The surface covered by this binder is a mostly helical patch on a pentatricopeptide repeat-containing protein from rosids. Phenylalanines and leucines form a hydrophobic face, which runs past some small side chains to an acidic loop. The binder, a 63-residue miniprotein, lays two helices across it. All the structures and binding outcomes described here come from computation, not from measurement.

Target sequence: MGRSCKKIMDAYKVFDEMGERSVVSWNAVITACVESCWLGDAIGYFVKMMDFGFELDETTMVVVLSACIKLGNLSLGKWIHSQMIERGMVLNYQLGTTLVDMYMKCGAVGYARLVFNTMKERNVWTWSAMILGLAQHGYATEALKLFSMIMKRFSICPNYVTFLGVLCACSHAAMVDDGY

Starting binder: SEDEPLEGETEEERKRRVKHRRIRKRVWKIAEKVLKARKEGKSRAAKMALVAQLYKLIAEYLQ

The two are predicted to dock like this:
Amino acid sequence: MGRSCKKIMDAYKVFDEMGERSVVSWNAVITACVESCWLGDAIGYFVKMMDFGFELDETTMVVVLSACIKLGNLSLGKWIHSQMIERGMVLNYQLGTTLVDMYMKCGAVGYARLVFNTMKERNVWTWSAMILGLAQHGYATEALKLFSMIMKRFSICPNYVTFLGVLCACSHAAMVDDGY
Amino acid sequence: SEDEPLEGETEEERKRRVKHRRIRKRVWKIAEKVLKARKEGKSRAAKMALVAQLYKLIAEYLQ
């Protein structure tokens, strides 16, 4: 113990020694667990945070969704998404983009589309997550249609992830003998 | 025009913005050619030649 888990042990010490727990302290211990790849512990602390009645914030959800991505656990991701809905959390571009990325990396392209379509605001990172995710799942025409929409309708400036998504989509399109 | 400086924009920021705009237009033109070539039933080799052009363009941008 302690030799290979110094960061997590330090976080446990701080958390255990606090007279009061706060959203900040819960987020800190959950983040430390995720960064150390102690993903089960991260989810355990998240559940405890909810059981104690602490208000969940954007940081909390981003961190636990990143744990879902690392686990590849779609059911957990769906459950976290339902907790966000139940609490009336606004899907700003950060939360929405994180959900899109989680669903894409867990293989649930349909759920990613639903999140994307219901978001009120989208930035370049939101569009890039959709374009790259669609391309990686073989939906080349859809990915390139979204790219054209960025360029023509919304005046959003593509970033390097956007271009990698376009390259991935074009590579898939080139490998398919479509002519049908 | 779109190449003119924006309020508060440095010359370096303007050059980067103009460069990015020109790159994305070129990227789209090649991507359109790939989709058109697929729809027209062009050979895989012909389509991959277009992808190679796209790769070189993106690689130059990422340097």

Each variant is made from the running best and compared with it. Residues numbered up to 63 below are the binder's, and those from 140 upward are the target's.

Q: What happens when the starting design takes two edits, glycine 41 to alanine and tyrosine 61 to histidine?

A: Predicted binding is much weaker, and neither edit is kept. Tyr61, on the second helix, originally rests against the target's Phe163, while Gly41, in a loop, only grazes Gly179. The variant cannot be placed reliably on the target. A smaller, more polar ring may suit Phe163 poorly, or the loop may need glycine's flexibility.

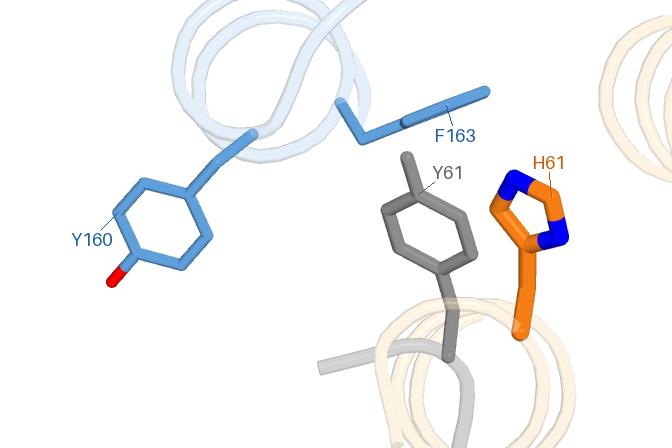
Tyrosine 61 to histidine, with the old side chain in gray, the new one in orange, and the target's Tyr160 and Phe163 in blue. Throughout, dashed lines are the polar contacts of just the one model drawn; the text follows the consensus of the predictions, so the two can differ.

Q: How about arginine 24 to glutamate with valine 51 to glycine?

A: This is a far poorer predicted binder, so the starting design stays. Arg24 lies against the target's Pro158 and Phe163, and Val51 against Cys170 and Ser171. No trustworthy arrangement emerges after the edits. Glutamate plausibly brings charge too near hydrophobic residues, while glycine removes a packing side chain and tends to loosen helices.

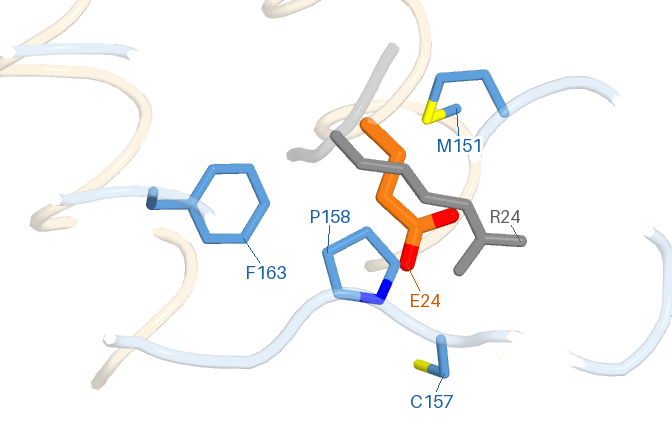
Arginine 24 to glutamate, beside the target's Met151, Cys157, Pro158 and Phe163.

Q: What comes of changing valine 27 to glutamine and alanine 31 to valine?

A: The modelled interaction gets much weaker, and these first-helix edits are dropped. Val27 touches the target's Phe147, Phe163 and Val166, but Gln27 keeps only Phe163. Val31 adds Phe147 and Cys170 to alanine's contact with Leu144, while the binder's Trp28 loses Leu144. A polar amide among hydrophobic residues may be costly, or the extra bulk at 31 may disturb its neighbours.

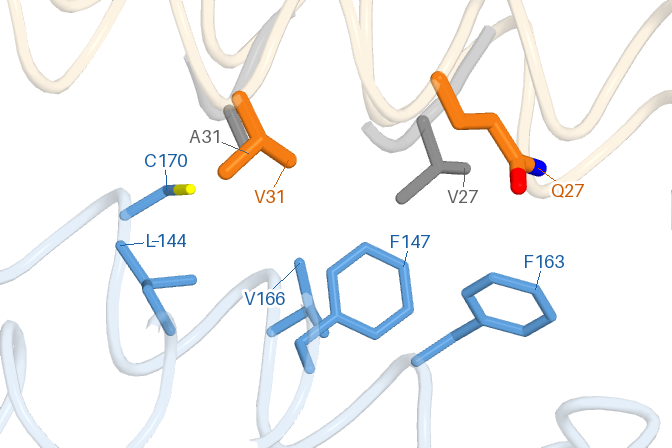
Valine 27 to glutamine and alanine 31 to valine, with the target's Leu144, Phe147, Phe163, Val166 and Cys170.

Q: And histidine 20 to alanine, together with glutamate 32 to aspartate?

A: Predicted binding is essentially unchanged, and the starting design remains the running best. Ala20 settles against the target's Cys157, which histidine only brushes, and neither acid at 32 makes lasting contact. Both first-helix positions seem peripheral.

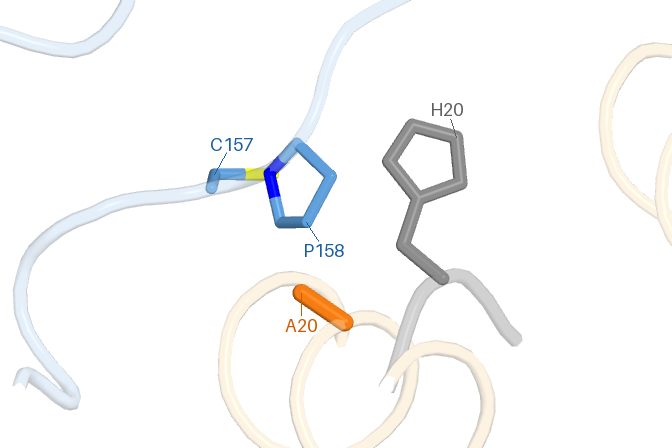
Histidine 20 to alanine, near the target's Cys157 and Pro158.

Q: What is the effect of arginine 38 to asparagine and lysine 47 to serine?

A: The pair is expected to reduce affinity sharply and is discarded. Arg38, on the first helix, hydrogen-bonds to the target's Thr141 and forms a salt bridge with Asp178. Lys47, on the second, bonds to the backbone of Ala174 and Val176 and pairs with Asp177. Asn38 merely skims Ala173 and Asp177, and Ser47 just rests on Ala174. Short, neutral side chains probably lack the reach and charge for this acidic edge, and a new salt bridge from the binder's Arg44 to Asp178 does not appear to compensate.

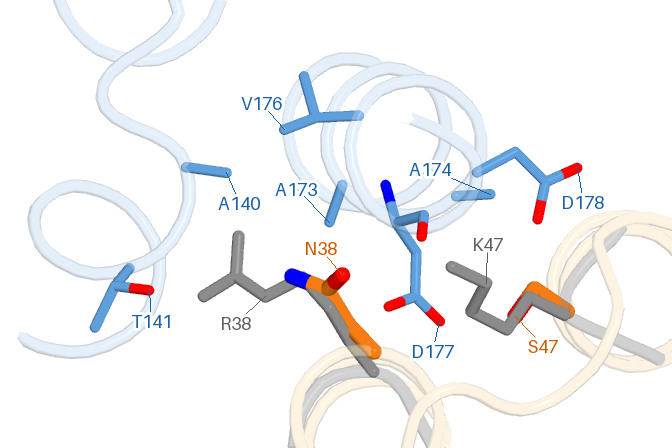
Arginine 38 to asparagine and lysine 47 to serine, with the target's Thr141, Ala174, Asp177 and Asp178.

Q: How does the binder fare with arginine 38 to valine and arginine 44 to glutamate?

A: Predicted binding is greatly reduced, so both arginines stay. Arg44 originally lies against the target's Met175 and hydrogen-bonds to its backbone. The variant's placement is too uncertain to give contacts, but valine cannot reproduce the polar bonds of Arg38's side chain, and Glu44 may be repelled by Asp177 and Asp178.

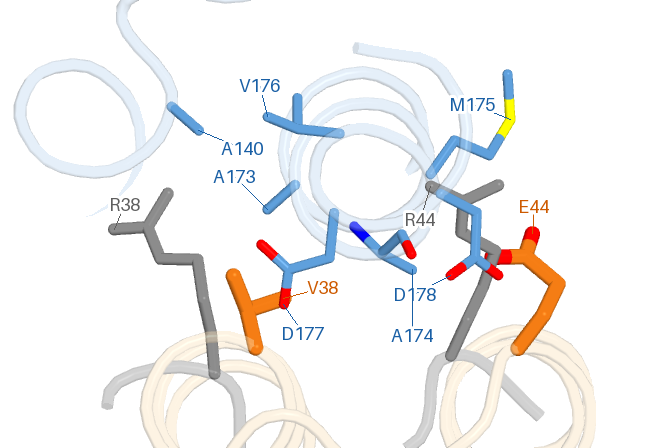
Arginine 38 to valine and arginine 44 to glutamate, near the target's Ala173, Met175, Asp177 and Asp178.

Q: What about tryptophan 28 to tyrosine plus leucine 54 to phenylalanine?

A: The result is a much poorer predicted binder, which is set aside. Trp28 spans the target's Leu144, Phe147, Ser148 and Met151, and Leu54 meets Leu167 and Cys170. With no dependable model of the new complex, the cause stays open: tyrosine may cover too little surface, or phenylalanine may crowd the target helix.

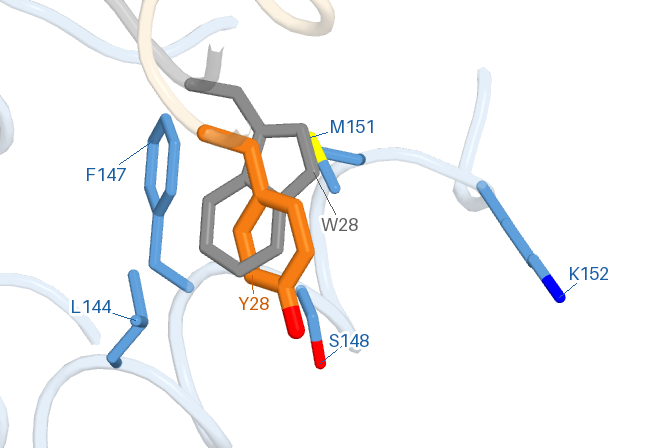
Tryptophan 28 to tyrosine, facing the target's Leu144, Phe147, Ser148 and Met151.

Q: What follows from leucine 54 to valine and tyrosine 61 to tryptophan?

A: Predicted binding is stronger, and this variant becomes the running best. Val54 keeps the target's Leu167 but gives up Cys170. Trp61 retains Phe163 and extends to Asn159 and Tyr160. The broader ring is a plausible source of the gain, though a smaller residue at 54 could also ease the fit.

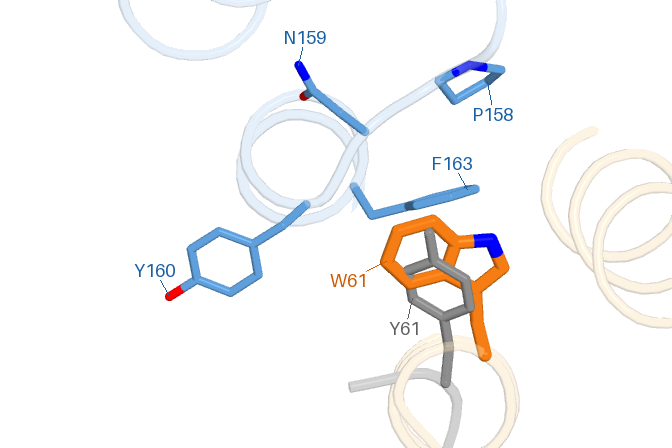
Tyrosine 61 to tryptophan, with the target's Pro158, Asn159, Tyr160 and Phe163.

Q: How does this design respond to lysine 39 to glutamate and valine 51 to alanine?

A: Its modelled interaction gets far weaker, and neither edit carries forward. Lys39 has only a glancing contact with the target's Asp178, while Val51 sits on Cys170 and Ser171. The variant finds no convincing position on the target. Alanine may leave a gap, and Glu39 would put negative charge near the acidic loop.

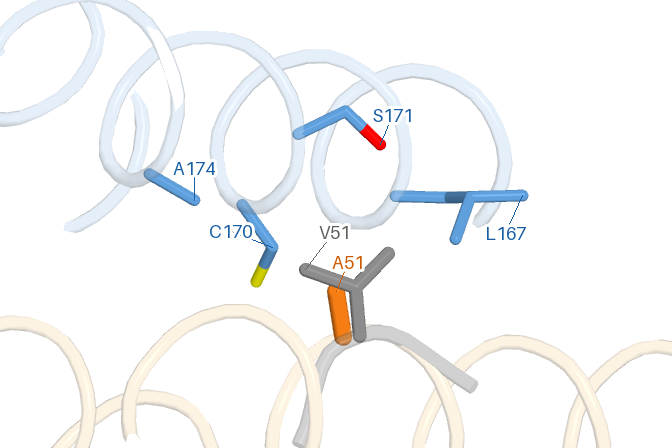
Valine 51 to alanine, opposite the target's Leu167, Cys170, Ser171 and Ala174.

Q: What if the edits are arginine 38 to histidine and valine 51 to leucine?

A: They are expected to reduce affinity greatly, so the running best stands. The new contacts cannot be read with confidence. Histidine is shorter than arginine and mostly neutral, so it probably forfeits the bonds to the target's Thr141 and Asp178. Leucine may be too large for valine's place against Cys170 and Ser171.

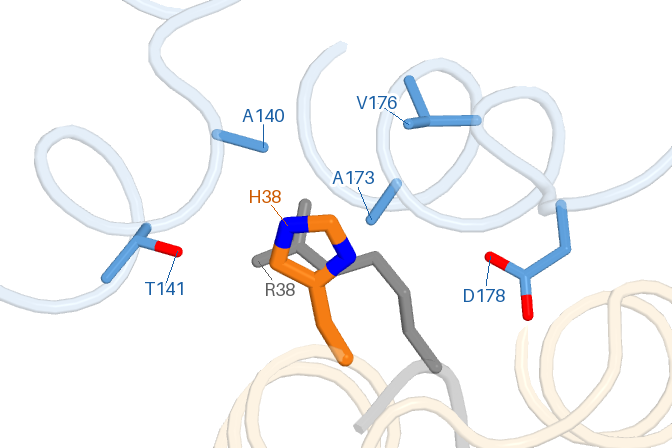
Arginine 38 to histidine, among the target's Thr141, Ala173, Val176 and Asp178.

Q: Where do arginine 24 to leucine and leucine 62 to phenylalanine lead?

A: To a better predicted binder, which takes over as the running best. Leu24 keeps the target's Pro158 and Phe163, and exchanges Met151, which arginine touches in the preceding design, for Phe147. Phe62 holds on to Tyr160 and adds Phe163. Nearby, the binder's Trp61 shifts from Asn159 and Tyr160 to Pro158, and Val27 lets go of Phe163. Both edits plausibly suit this aromatic patch, but their contributions cannot be separated.

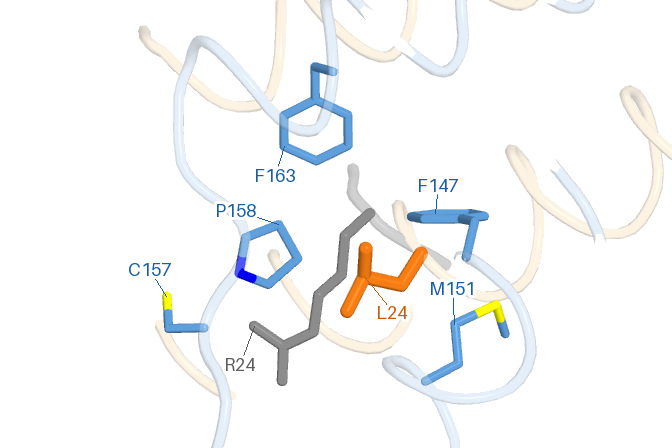
Arginine 24 to leucine, with the target's Phe147, Met151, Pro158 and Phe163.

Q: What do leucine 24 to phenylalanine and lysine 47 to phenylalanine do?

A: They leave predicted binding much weaker and are not kept. Phe24 gains the target's Ile150 and Met151 but loses Phe163, while the binder's Trp28 and Ala31 both come off Leu144. Phe47 touches Ala173 and Ala174 without lysine's hydrogen bond to the Ala174 backbone. The ring at 24 may displace the first helix, and the missing bond may add to the cost.

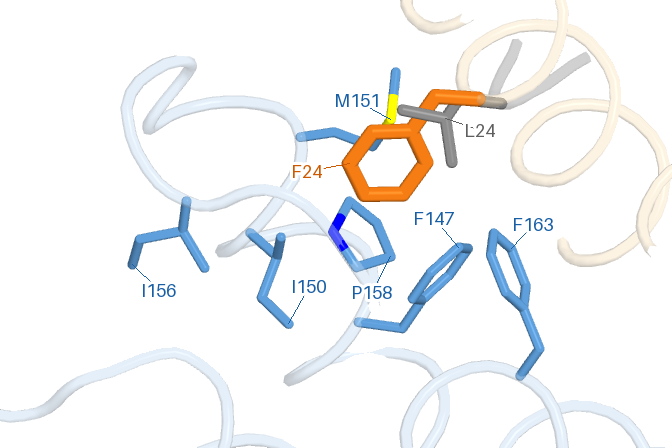
Leucine 24 to phenylalanine, beside the target's Phe147, Ile150, Met151, Pro158 and Phe163.

Q: How about lysine 47 to arginine with tyrosine 55 to lysine?

A: Predicted binding stays about the same, and the running best is retained. Arg47 adds hydrogen bonds to the target backbone at Ala173 and Val176, plus a salt bridge to Asp177. Lys55 leans on Leu167, as tyrosine does. The contacts do not explain why the extra bonds bring no net gain.

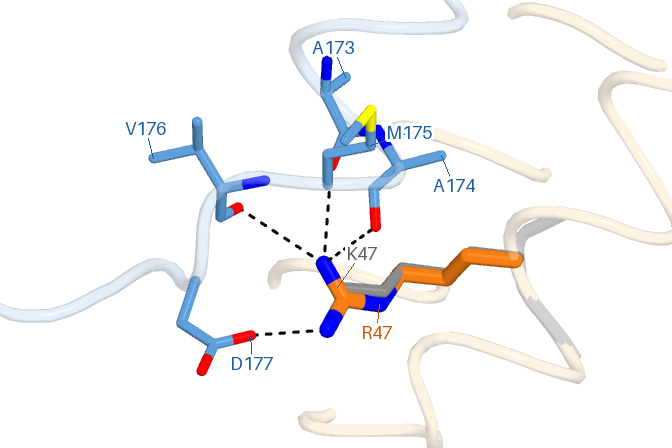
Lysine 47 to arginine, alongside the target's Ala173, Ala174, Val176 and Asp177.

Q: What results from tryptophan 28 to serine and isoleucine 58 to tyrosine?

A: Predicted binding is reduced, and both edits are dropped. Ser28 keeps only the target's Phe147, losing Leu144, Ser148 and Met151. Tyr58 reaches beyond isoleucine's partner, Phe163, to Leu164 and Leu167, but the binder's Trp61 loses Pro158 and Phe62 loses Phe163. Removing the broad ring at 28 is a likely cost, although Tyr58 may also unsettle its neighbours.

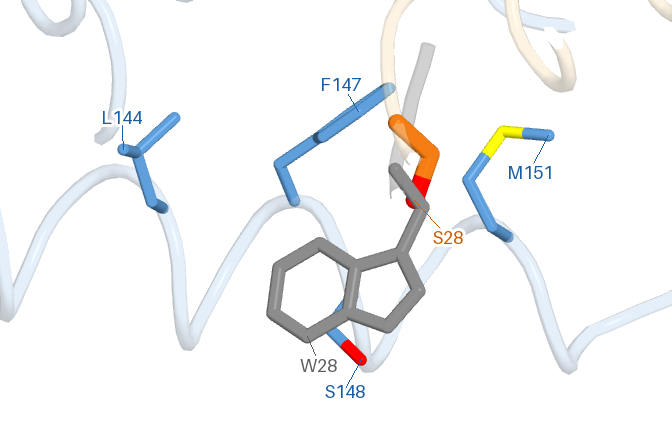
Tryptophan 28 to serine, with the target's Leu144, Phe147, Ser148 and Met151.

Q: What happens with arginine 44 to glutamine and phenylalanine 62 to asparagine?

A: The modelled interaction gets much weaker, so the running best holds. There, Arg44 forms a salt bridge with the target's Asp177, whereas Gln44 only brushes Ala174 and Met175. Asn62 finds no stable partner in place of phenylalanine's contacts with Tyr160 and Phe163. Either loss could account for the result.

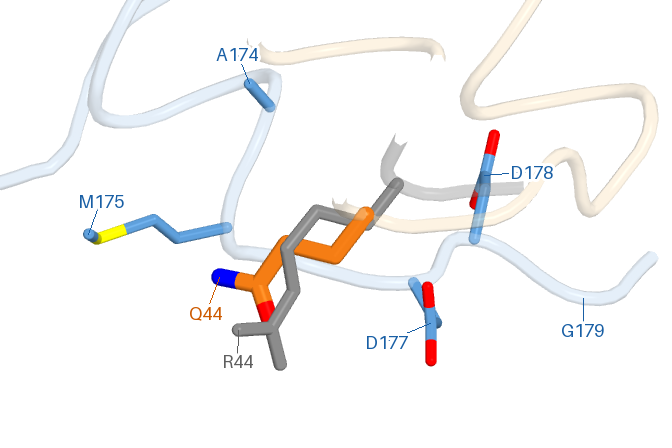
Arginine 44 to glutamine, near the target's Ala174, Met175, Asp177 and Asp178.

The best design overall carries arginine 24 to leucine, leucine 54 to valine, tyrosine 61 to tryptophan and leucine 62 to phenylalanine. It is a far better predicted binder than the start, and its interface is modelled with confidence.

Final binder: SEDEPLEGETEEERKRRVKHRRILKRVWKIAEKVLKARKEGKSRAAKMALVAQVYKLIAEWFQ

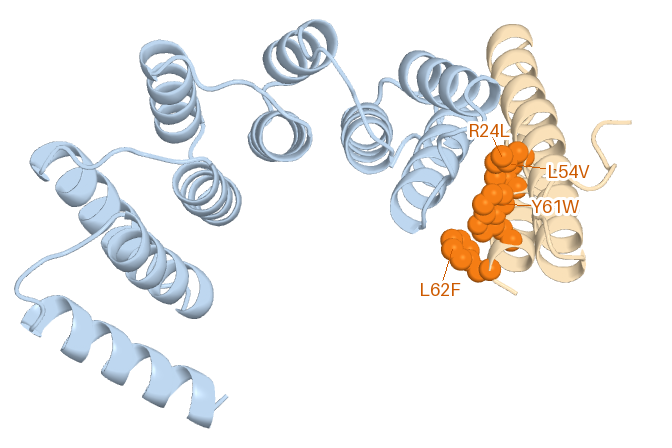
The whole final complex, with the target in pale blue, the binder in pale orange, and side chains that differ from the start as orange spheres.

What does this target want from a binder? Because the edits come in pairs, lessons about single positions are inferences. The predictions favor hydrophobic cover for the face around the target's Leu144, Phe147 and Phe163. The binder's first helix supplies Leu24, Val27, a broad Trp28 and a small Ala31, and the second adds Ile58 and the aromatic rings of Trp61 and Phe62. Against the target's Leu167, Cys170 and Ser171, they favor compact valines at 51 and 54. Toward the acidic loop, they favor long, positive side chains: arginine at 38 and 44, and lysine or arginine at 47.

The changes to avoid are those found in poorer predicted binders: smaller or more polar residues on the hydrophobic face, added bulk at 31 or 58, phenylalanine at 24 or 54, either shrinking or enlarging Val51, and neutral or acidic replacements for the positive side chains facing the target's Asp177 and Asp178.